Q: The target is Immunity protein 30 domain-containing protein, from Bacteroidales.
Target sequence: MNTNEIISKINNANLQSQEDLQKVESDLIIQDNTLIEPLFKLLERFPFFNFGNPGNIVRYLERFANEVYVPLLYDSVRREPTEYNVWMVNRYLNTLDNTEKAEGIMILEEALQKDIDEGVKEWINDFLEEQKDE
The binder is an antibody Fv, with its heavy variable domain marked H: and its light variable domain marked L:, each numbered sequentially.
Starting binder sequence: VH: QVQLVQSGAEVKKPGSSVKVSCKASGGSLSYYVISWVRQAPGQGLEWMGGIFPITGTTNYAQKFQGRVTITADESTSTAYMELSSLRSEDTAVYYCARSRRFGVGGLDDLNVWGQGTLVTVSS VL: AIRMTQSPSSVSASVGDRVTITCRASQGIDYQLAWYQQKPGRAPKLLISTTDYLKSGVPSRFSGGGSGRGFTLTISSLQLEDFATYYCQQDYSTPYTFGQGTKVEIK

The two are predicted to dock like this:
């Protein structure tokens, strides 16, 4: 109910089952900008967890205005590239004209240079190929 | 750009088996689910099953359980689908397709398809 | 297994028309619904993932919507190249079933 209590629940969540995820998701009723960064950090803490396709966490984050959402998404990828946050960058790139994609492409290219999971690297390369103007 | 290249058309007699190959080029099968989908002449698409090559985990549609075997060879980036005890109603184009996987149970959509392999079952 | 039912089975329309195809699931599938386009003799092509997410290179005249059990694909202004058969598919639980297809014919 209280935003600070929701943030605390997100920050302390230990996801071991889909039931654990549902408890976090049940608190995501009101659009509140202060929840954005805690939720990105949740995705970063559990990089191999099934949040859905794309799931309620991703859909909640994607409802925020791009002026707020996109910078925090890019910060998330810079901190810790994961299956979900690199996919969210590609989802965003798909909404842009080719002339607007440079920053998102650079974010993905920078992520490739990090010591990251091989599966995440393969997805980033796949996304970069998808974004080539063909 | 990743491509899935399938083996050529086959003509089979009832009661025999067919094994269709699907080779990835310009990309990998690792960290992706490889699905097999068939389409009988003039009919819709039918999902048969899939494999996650890293773990070897397979799922089959109940209709094909016991007759279909899906395998993958990561060293050659090739997936295989074998269908046994063929009948005339198994005449179809067989497609392989690749999708992303999220965690243990998640599946993304089939965004890369092979060209299809026509299997004709006739006596 | 989850049944996916498309309607209509076929539609005849003119260039410039709005075409809407519906897909219903026999149980709730959240947003886990994709749309494919297939032209004769070719493999299906993914158009939309997760209900409403256009894939790269798909024209903006295509849009998707819905949730739970009811979903739509809309072509806002039909073009000659849109003549094809369209399929929905759920990826909520195995077997990942397709709808029976909707054939869009240009008058």
């Amino acid at each position: 109910m209280n935003t600070n209590e929701i943030i605390s629940k997100i920050n302390n969540a230990n996801l071991q089952s889909q039931e654990d995820l549902q408890k976090v998701e049940s608190d995501l009723i009101i659009q509140d900008n202060t929840l954005i960064e805690p939720l990105f950090k949740l995705l970063e803490r559990f990089p191999f967890f099934n949040f859905g396709n794309p799931g309620n966490i991703v859909r909640y984050l994607e409802r925020f205005a791009n002026e707020v959402y996109v910078p925090l998404l890019y910060d998330s990828v810079r901190r810790e590239p994961t299956e979900y946050n690199v996919w969210m960058v590609n989802r965003y790139l798909n909404t842009l004209d080719n002339t607007e994609k440079a920053e998102g492409i650079m974010i993905l290219e920078e992520a490739l240079q990090k010591d990251i999971d091989e599966g995440v690297k393969e997805w980033i390369n796949d996304f970069l190929e998808e974004q080539k103007d063909e | 750009q990743v491509q899935l290249v399938q083996s050529g058309a086959e003509v089979k007699k009832p009661g025999s088996s067919v094994k269709v190959s699907c080779k990835a080029s310009g990309g990998s099968l690792s960290y992706y689910v490889i699905s097999w989908v068939r389409q009988a002449p003039g009919q819709g698409l039918e999902w048969m099953g899939g494999i996650f090559p890293i773990t070897g985990t397979t799922n089959y549609a109940q209709k094909f359980q016991g007759r279909v075997t899906i395998t993958a060879d990561e060293s050659t980036s090739t997936a295989y689908m074998e269908l046994s005890s063929l009948r005339s109603e198994d005449t179809a184009v067989y497609y392989c397709a690749r999708s992303r996987r999220f965690g243990v149970g998640g599946l993304d959509d089939l965004n890369v398809w092979g060209q299809g392999t026509l299997v004709t079952v006739s006596s | 297994a989850i049944r996916m039912t498309q309607s209509p089975s076929s539609v005849s329309a003119s260039v410039g028309d709005r075409v809407t195809i519906t897909c219903r699931a026999s149980q709730g599938i959240d947003y886990q619904l994709a749309w494919y386009q297939q032209k004769p003799g070719r493999a299906p092509k993914l158009l939309i993932s997760t209900t409403d997410y256009l894939k790269s290179g798909v024209p903006s005249r295509f849009s998707g919507g819905g949730s739970g059990r009811g979903f739509t694909l809309t072509i806002s202004s039909l073009q000659l190249e849109d003549f094809a058969t369209y399929y929905c598919q759920q990826d909520y639980s195995t077997p990942y079933t397709f709808g029976q297809g909707t054939k869009v014919e240009i008058k």
What does the site look like?

A: It combines acidic helices, exposed aromatic rings and a loop. One target helix carries Glu118, Glu122, Asp126 and Glu130, with Trp123 and Phe127 among them. Another offers Glu83, Tyr84 and Trp87, and the loop runs from Phe48 to Pro54. In the starting model, H:Arg98 and H:Arg100 form salt bridges with the acidic helix, H:Phe102 sits against target Tyr84, Trp87 and Trp123, and the light chain covers Arg59, Asn53, Pro54 and Arg91. All of this, the structures as much as the verdicts on each edit, comes from computation and not from any assay, so real binding remains unknown. The starting design is the first reference.

Q: The first step is H:S30A, in CDR-H1. What does the serine do, and does losing its hydroxyl matter?

A: H:Ser30 has no lasting contact with the target. The calculation rates the edit level with the reference, which stays as it is. H:Ala30 makes no steady contact either, so a neutral result is unsurprising: a small change away from the interface leaves little to gain or lose.

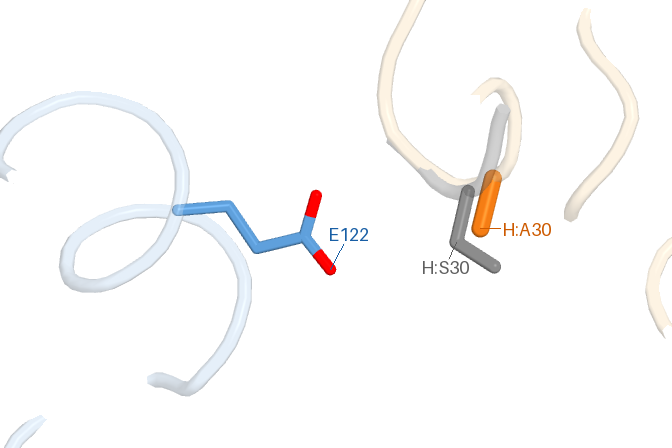
H:S30A in close-up, with the old side chain gray, the new one orange and target Glu122 blue. Only one of the repeated predictions is pictured each time, with dashes for its possible hydrogen bonds; the text follows the consensus of the predictions, so the two can differ.

Q: Next is H:R100Y, in CDR-H3. What is exchanged here?

A: H:Arg100 lies against target Trp123 and Phe127 and forms salt bridges with Asp126 and Glu130. The edit gives up that positive charge for an aromatic ring. It is favored by the calculation and becomes the new reference. H:Tyr100 rests on target Trp123, Asp126 and Phe127, and H:Tyr31 gains a backbone hydrogen bond to Trp123. A likely reason is that an aromatic side chain suits the neighboring Trp and Phe well enough to outweigh the lost charge pairs.

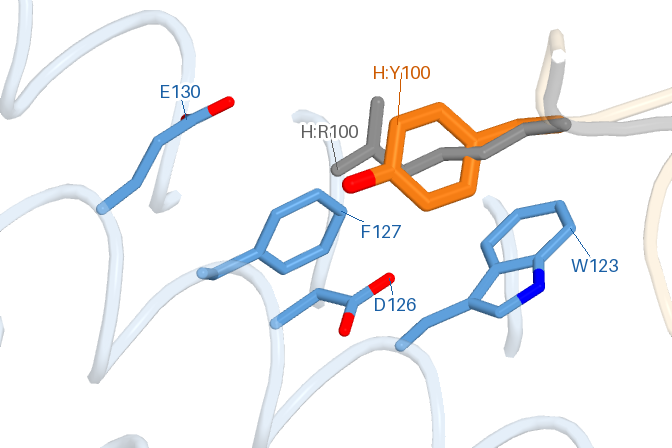
H:R100Y beside target Trp123, Asp126, Phe127 and Glu130.

Q: The following step pairs two edits, H:G106L/L:S56E. What are the old residues doing?

A: H:Gly106, in CDR-H3, has no steady target contact, while L:Ser56, in CDR-L2, sits against target Glu134. Together the edits make a poorer predicted binder, and the reference is kept. H:Leu106 only grazes target Asn53. L:Glu56 forms a salt bridge with Lys101 and contacts Asn94, yet that does not rescue the pair. Negative charge near target Glu130 and Glu134 may be a handicap, but the step cannot say which edit does the harm.

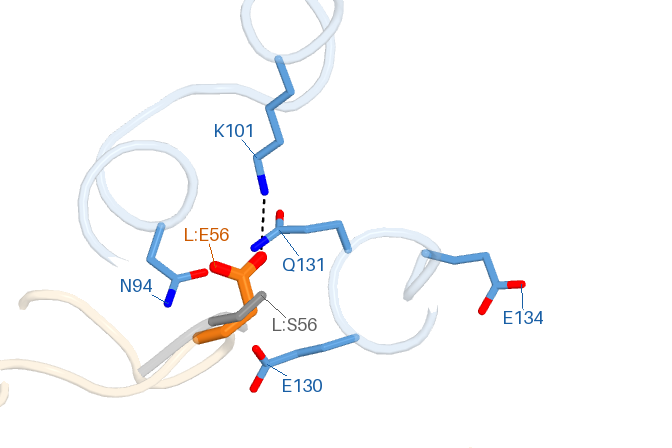
L:S56E near target Asn94, Lys101, Glu130, Gln131 and Glu134.

Q: L:K55M comes next, also in CDR-L2. Is the lysine doing much?

A: By contacts, very little: L:Lys55 just brushes target Glu130. Even so, the edit is strongly disfavored by the calculation, and the reference stands. The model no longer settles on a placement that can be trusted, so no new contacts can be read. One possible reason is the loss of a positive charge facing an acidic stretch, though so slight a contact does not explain so large a drop.

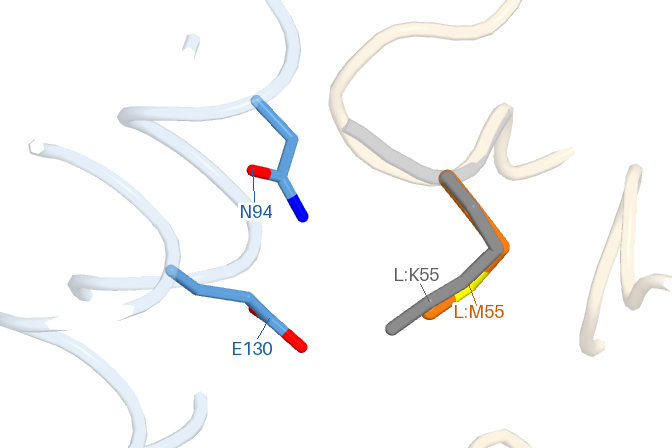
L:K55M laid onto the earlier design's pose, near target Asn94 and Glu130.

Q: Then H:S28T, in CDR-H1. What might one extra methyl do?

A: H:Ser28 is at the edge of the interface, lightly touching target Glu122. The step ends in a tie, and the reference is unchanged. H:Thr28 does press more fully on Glu122, but the added contact is small and brings no predicted gain.

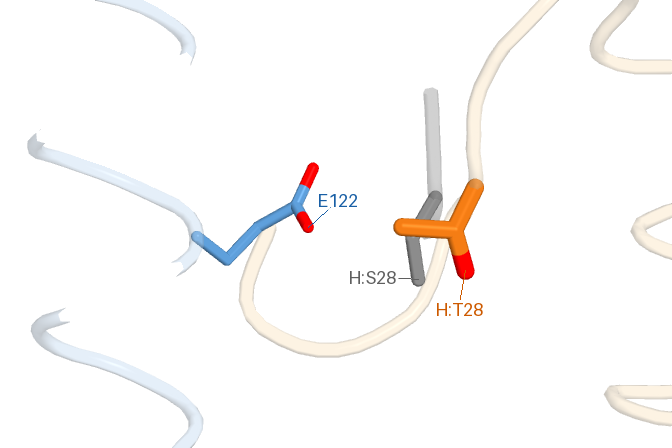
H:S28T beside target Glu122.

Q: L:S56H returns to CDR-L2, this time as a single edit. What is the serine's role now?

A: L:Ser56 still contacts only target Glu134. With histidine in its place the design is a better predicted binder, and it becomes the reference. The side chain of L:His56 hydrogen-bonds to the backbone of target Glu130 and Asp133 and lies against Glu130, Gln131 and Glu134; elsewhere, H:Tyr32 now contacts Asp126. Histidine is larger than serine, polar, and able to carry positive charge, which plausibly suits this acidic end of the target.

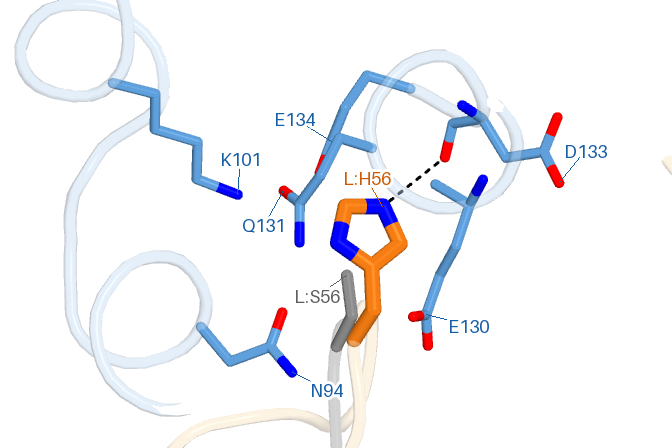
L:S56H among target Asn94, Lys101, Glu130, Gln131, Asp133 and Glu134.

Q: The next step goes back to CDR-H3 with H:Y100F/H:G105P. What is at stake?

A: H:Tyr100 rests on target Trp123, Asp126 and Phe127 and also hydrogen-bonds to Asp126. H:Gly105 makes slight contact with Asn50. The pair is a far poorer predicted binder, so the reference holds. No reliable pose emerges, and neither new residue can be assigned contacts. Phenylalanine lacks the hydroxyl needed for the bond to Asp126, and proline stiffens a loop where glycine is flexible. Either could be responsible; this step does not separate them.

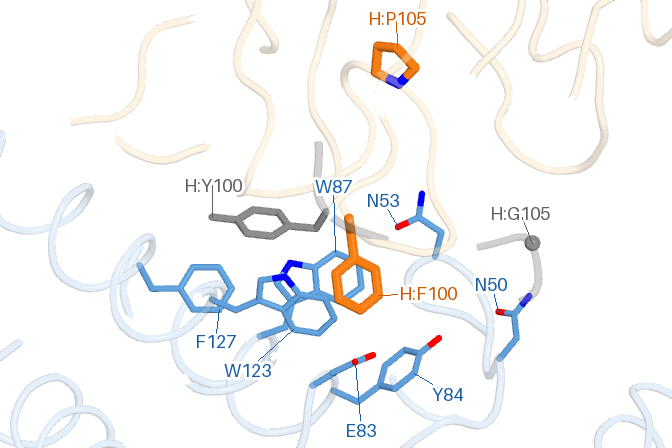
H:Y100F/H:G105P, with target Asn50, Asn53, Glu83, Tyr84, Trp87, Trp123 and Phe127.

Q: H:R98Y puts a tyrosine at another CDR-H3 arginine. Is this the same exchange as at position 100?

A: The residues match, but the surroundings differ. H:Arg98 has one listed partner, a salt bridge with target Asp126, and no aromatic neighbor. Here the calculation comes down heavily against the edit, and the reference remains. The binder loses its confident placement, so the new tyrosine's contacts are unknown. The probable cause is the lost charge pair, which a neutral tyrosine cannot replace.

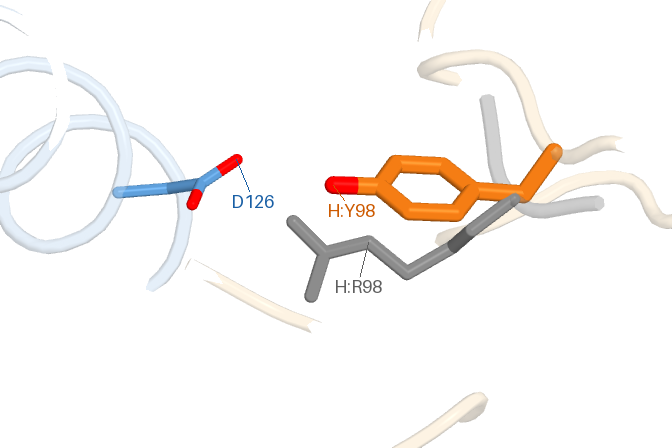
H:R98Y near target Asp126.

Q: H:S28T is tried again, now with L:His56 in the reference. Does the new background change anything?

A: The starting point is familiar, with H:Ser28 barely reaching target Glu122. The verdict is again no real difference, and the reference carries on without the edit. H:Thr28 makes fuller contact with Glu122, while H:Tyr32 loses a hydrogen bond to that residue's backbone. The gain and the loss may roughly cancel.

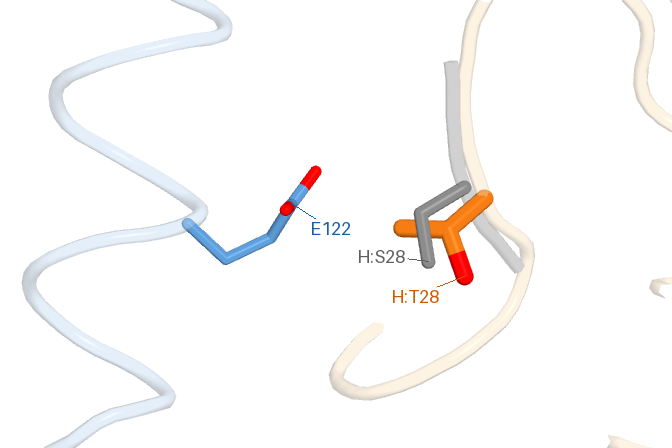
H:S28T beside target Glu122, in the background that carries L:His56.

Q: H:G103S adds a small polar side chain in CDR-H3. What does the glycine touch?

A: H:Gly103 has only light contact with target Phe48, Asn50 and Glu83. Serine here is disfavored by the calculation, and the reference is retained. H:Ser103 holds no steady contact, and L:Thr50 loses its packing against target Asn53. Perhaps even a small side chain is hard to accommodate at this point.

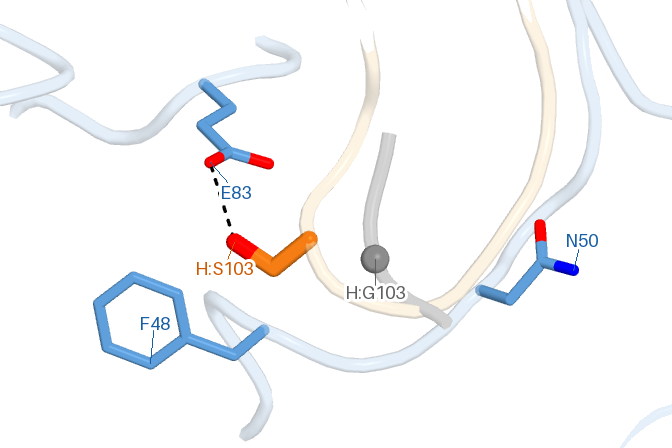
H:G103S near target Phe48, Asn50 and Glu83.

Q: H:Y100R restores the original arginine in the current reference. What is being given up?

A: The tyrosine's contacts with target Trp123, Asp126 and Phe127, including its hydrogen bond to Asp126. The result is a much poorer predicted binder, and the reference keeps its tyrosine. H:Arg100 does recover salt bridges with Asp126 and Glu130 and still lies on Trp123 and Phe127. However, H:Tyr31 loses its backbone hydrogen bond to Trp123, and H:Asp108 loses one to Trp87. As in the earlier exchange, the charge pairs seem not to compensate for the aromatic ring.

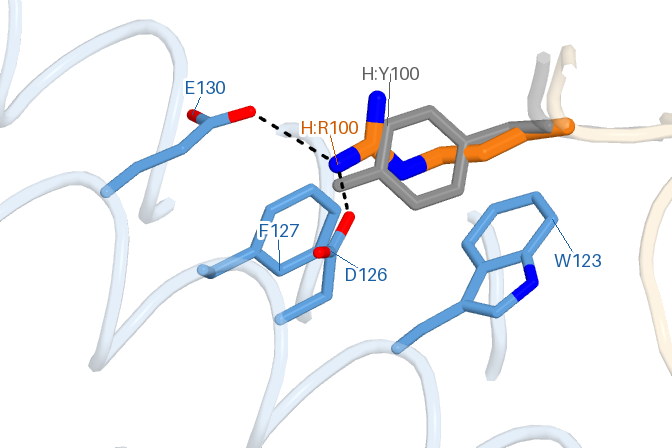
H:Y100R beside target Trp123, Asp126, Phe127 and Glu130.

Q: H:G103F tests a large aromatic group where serine was tried. Could it use the nearby target Phe48?

A: The glycine it replaces only skims Phe48, Asn50 and Glu83, so there is a surface nearby. Yet phenylalanine is disfavored by a wide margin, and the reference stays put. H:Phe103 finds no steady contact. H:Phe102 gains contact with Glu83, but H:Tyr32 lets go of Asp126 and H:Asp108 loses its hydrogen bond to Trp87. Bulk is the likely problem, in keeping with the smaller setback for serine.

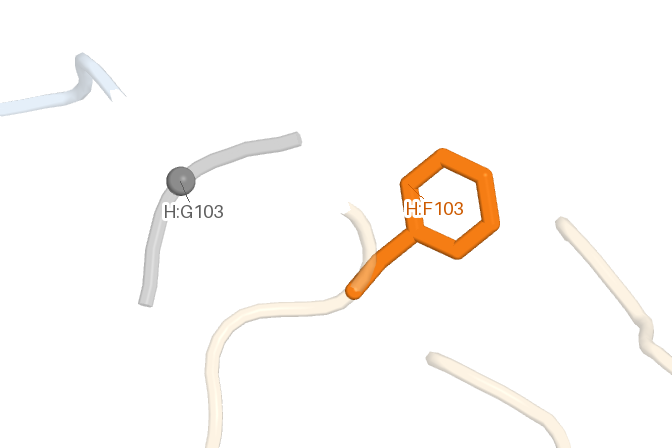
H:G103F in its new pose with the old binder laid over it; no target residue is close enough to be drawn.

Q: H:F102M/L:K55N changes both chains. What do the two residues contribute?

A: H:Phe102 sits against target Tyr84, Trp87 and Trp123, while L:Lys55 has no steady contact in this reference. The pair is a far poorer predicted binder, and the reference is unchanged. The model gives no dependable pose for either new residue. Methionine removes a ring from an aromatic cluster, and asparagine removes a positive charge at a position where L:K55M also fares badly. The blame cannot be divided between them.

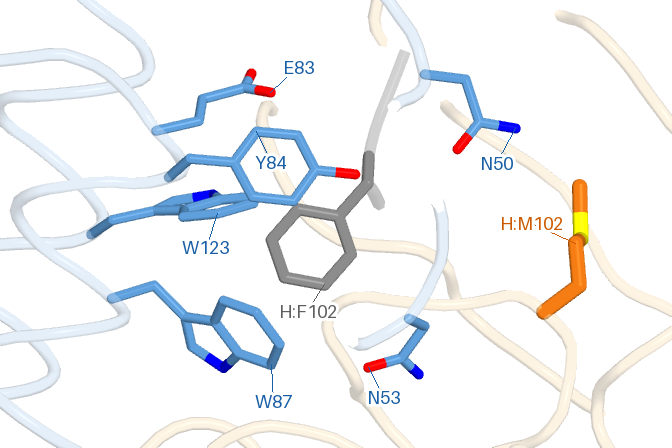
H:F102M laid onto the earlier design's pose, with target Asn50, Asn53, Glu83, Tyr84, Trp87 and Trp123.

Q: H:S28T/H:F102L combines a familiar edit with a different replacement at position 102. What is in place beforehand?

A: H:Ser28 lightly touches target Glu122, and H:Phe102 lies on Tyr84, Trp87 and Trp123. The combination is favored by the calculation, and both edits enter the new reference. H:Thr28 contacts Glu122; H:Leu102 keeps all three aromatic neighbors and adds Asn53. Around them, H:Arg101 forms a salt bridge with Glu83, H:Val104 pairs backbone to backbone with Phe48, and H:Asp108 packs against Trp87, though L:His56 loses contact with Gln131. Since H:S28T alone is neutral twice, leucine probably matters more, perhaps because it is nonpolar yet smaller than phenylalanine. H:F102L is not tested alone, so a joint effect remains possible.

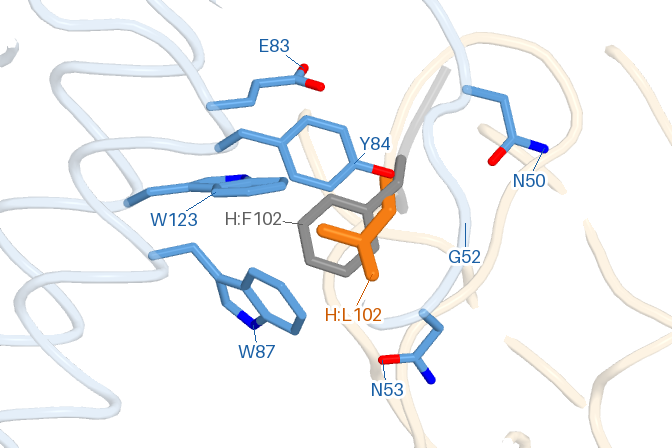
H:F102L among target Asn50, Gly52, Asn53, Glu83, Tyr84, Trp87 and Trp123.

Q: L:H56S puts the original serine back in CDR-L2. What does the histidine hold at this stage?

A: L:His56 contacts target Glu130, and its side chain hydrogen-bonds to the backbone of Asp133. Reverting it gives a far poorer predicted binder, and the reference keeps histidine. L:Ser56 still touches Glu130 and Glu134 and hydrogen-bonds to Glu134, but the link to Asp133 is gone. The smaller side chain probably offers this acidic patch less.

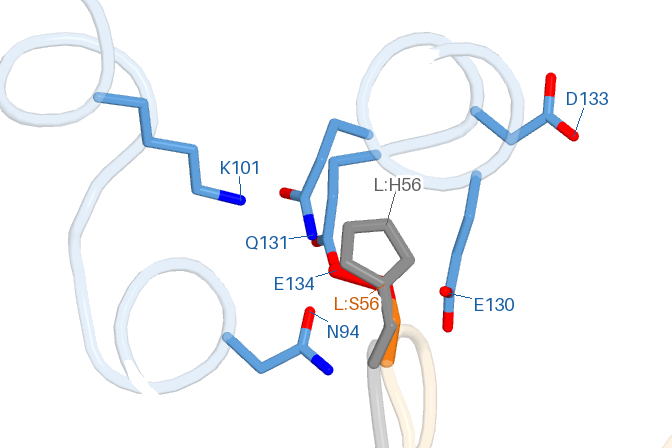
L:H56S near target Asn94, Lys101, Glu130, Gln131, Asp133 and Glu134.

Q: H:L102E replaces the CDR-H3 leucine with a charged residue. What surrounds it?

A: Target Asn53, Tyr84, Trp87 and Trp123 all pack against H:Leu102. The edit is heavily disfavored, and leucine stays in the reference. The binder is placed differently on the target, with H:Glu102 merely grazing Thr95. A negative charge is a poor match for an aromatic pocket, especially one with Glu83 close by, which may be why the original placement is lost.

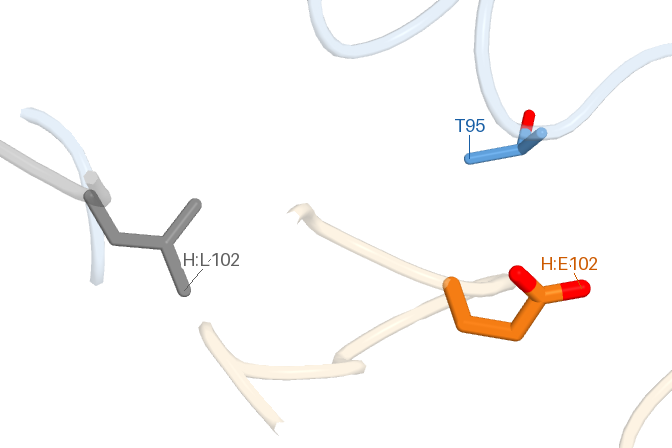
H:L102E in its new pose with the old binder laid over it, near target Thr95.

Q: H:V104R places a long, positive side chain in CDR-H3. What does valine do there?

A: H:Val104 meets target Phe48 through a hydrogen bond between the two backbones. Arginine makes a poorer predicted binder, so valine remains in the reference. H:Arg104 hardly touches Phe48, and the backbone pairing disappears. H:Arg101 also loses its salt bridge with Glu83, and L:His56 trades its bond to Asp133 for contact with Gln131. The longer, charged side chain may disturb this stretch of the loop.

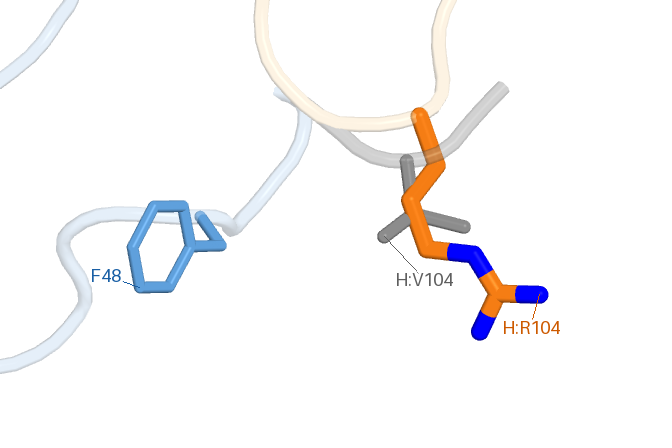
H:V104R beside target Phe48.

Q: Which design is the best overall, and how does it compare with the start?

A: It is the reference set by H:S28T/H:F102L, which also carries H:R100Y and L:S56H. The calculation favors it by a wide margin over the starting design, with a confident predicted interface.
Final binder sequence: VH: QVQLVQSGAEVKKPGSSVKVSCKASGGTLSYYVISWVRQAPGQGLEWMGGIFPITGTTNYAQKFQGRVTITADESTSTAYMELSSLRSEDTAVYYCARSYRLGVGGLDDLNVWGQGTLVTVSS VL: AIRMTQSPSSVSASVGDRVTITCRASQGIDYQLAWYQQKPGRAPKLLISTTDYLKHGVPSRFSGGGSGRGFTLTISSLQLEDFATYYCQQDYSTPYTFGQGTKVEIK

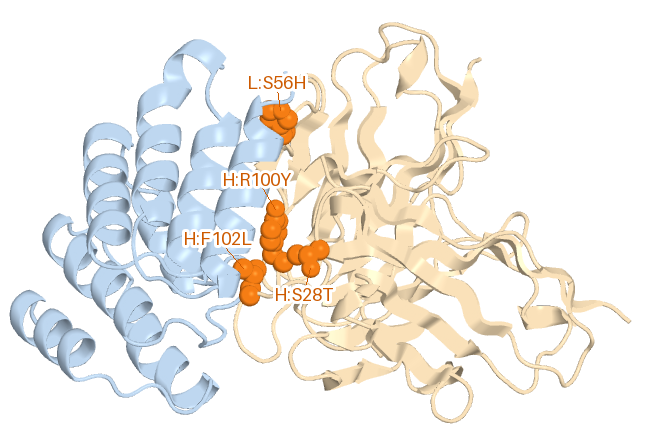
The whole final complex, with the target pale blue, the binder pale orange and the side chains that differ from the start shown as orange spheres.

Q: What, then, does this target want from a binder?

A: The predictions favor a CDR-H3 that matches aromatic residues with aromatic or nonpolar ones and keeps charge where it has a partner. At H:100, tyrosine beats arginine in both directions of the exchange. At H:102, leucine is the best choice seen, though it arrives with H:S28T; glutamate is strongly disfavored, and methionine is tested only alongside another edit. H:Arg98 should keep its positive charge for target Asp126.

Shape matters too. H:103 is best left as glycine, since serine hurts and phenylalanine hurts more. H:104 favors valine over arginine. Changes at H:105 and H:106 appear only in losing pairs, so their own effects are unresolved.

On the light chain, L:56 wants histidine facing the acidic end of the target: serine is poorer in both directions, and glutamate fails in a pair. Lysine at L:55 is worth keeping, although its contacts do not show why. H:28 and H:30 tolerate small changes and offer little by themselves. H:Tyr31, H:Tyr32, H:Asp108 and the light chain's contacts with target Arg59, Asn53 and Arg91 also help form the modelled interface, but none of those binder residues is edited, so their importance is untested.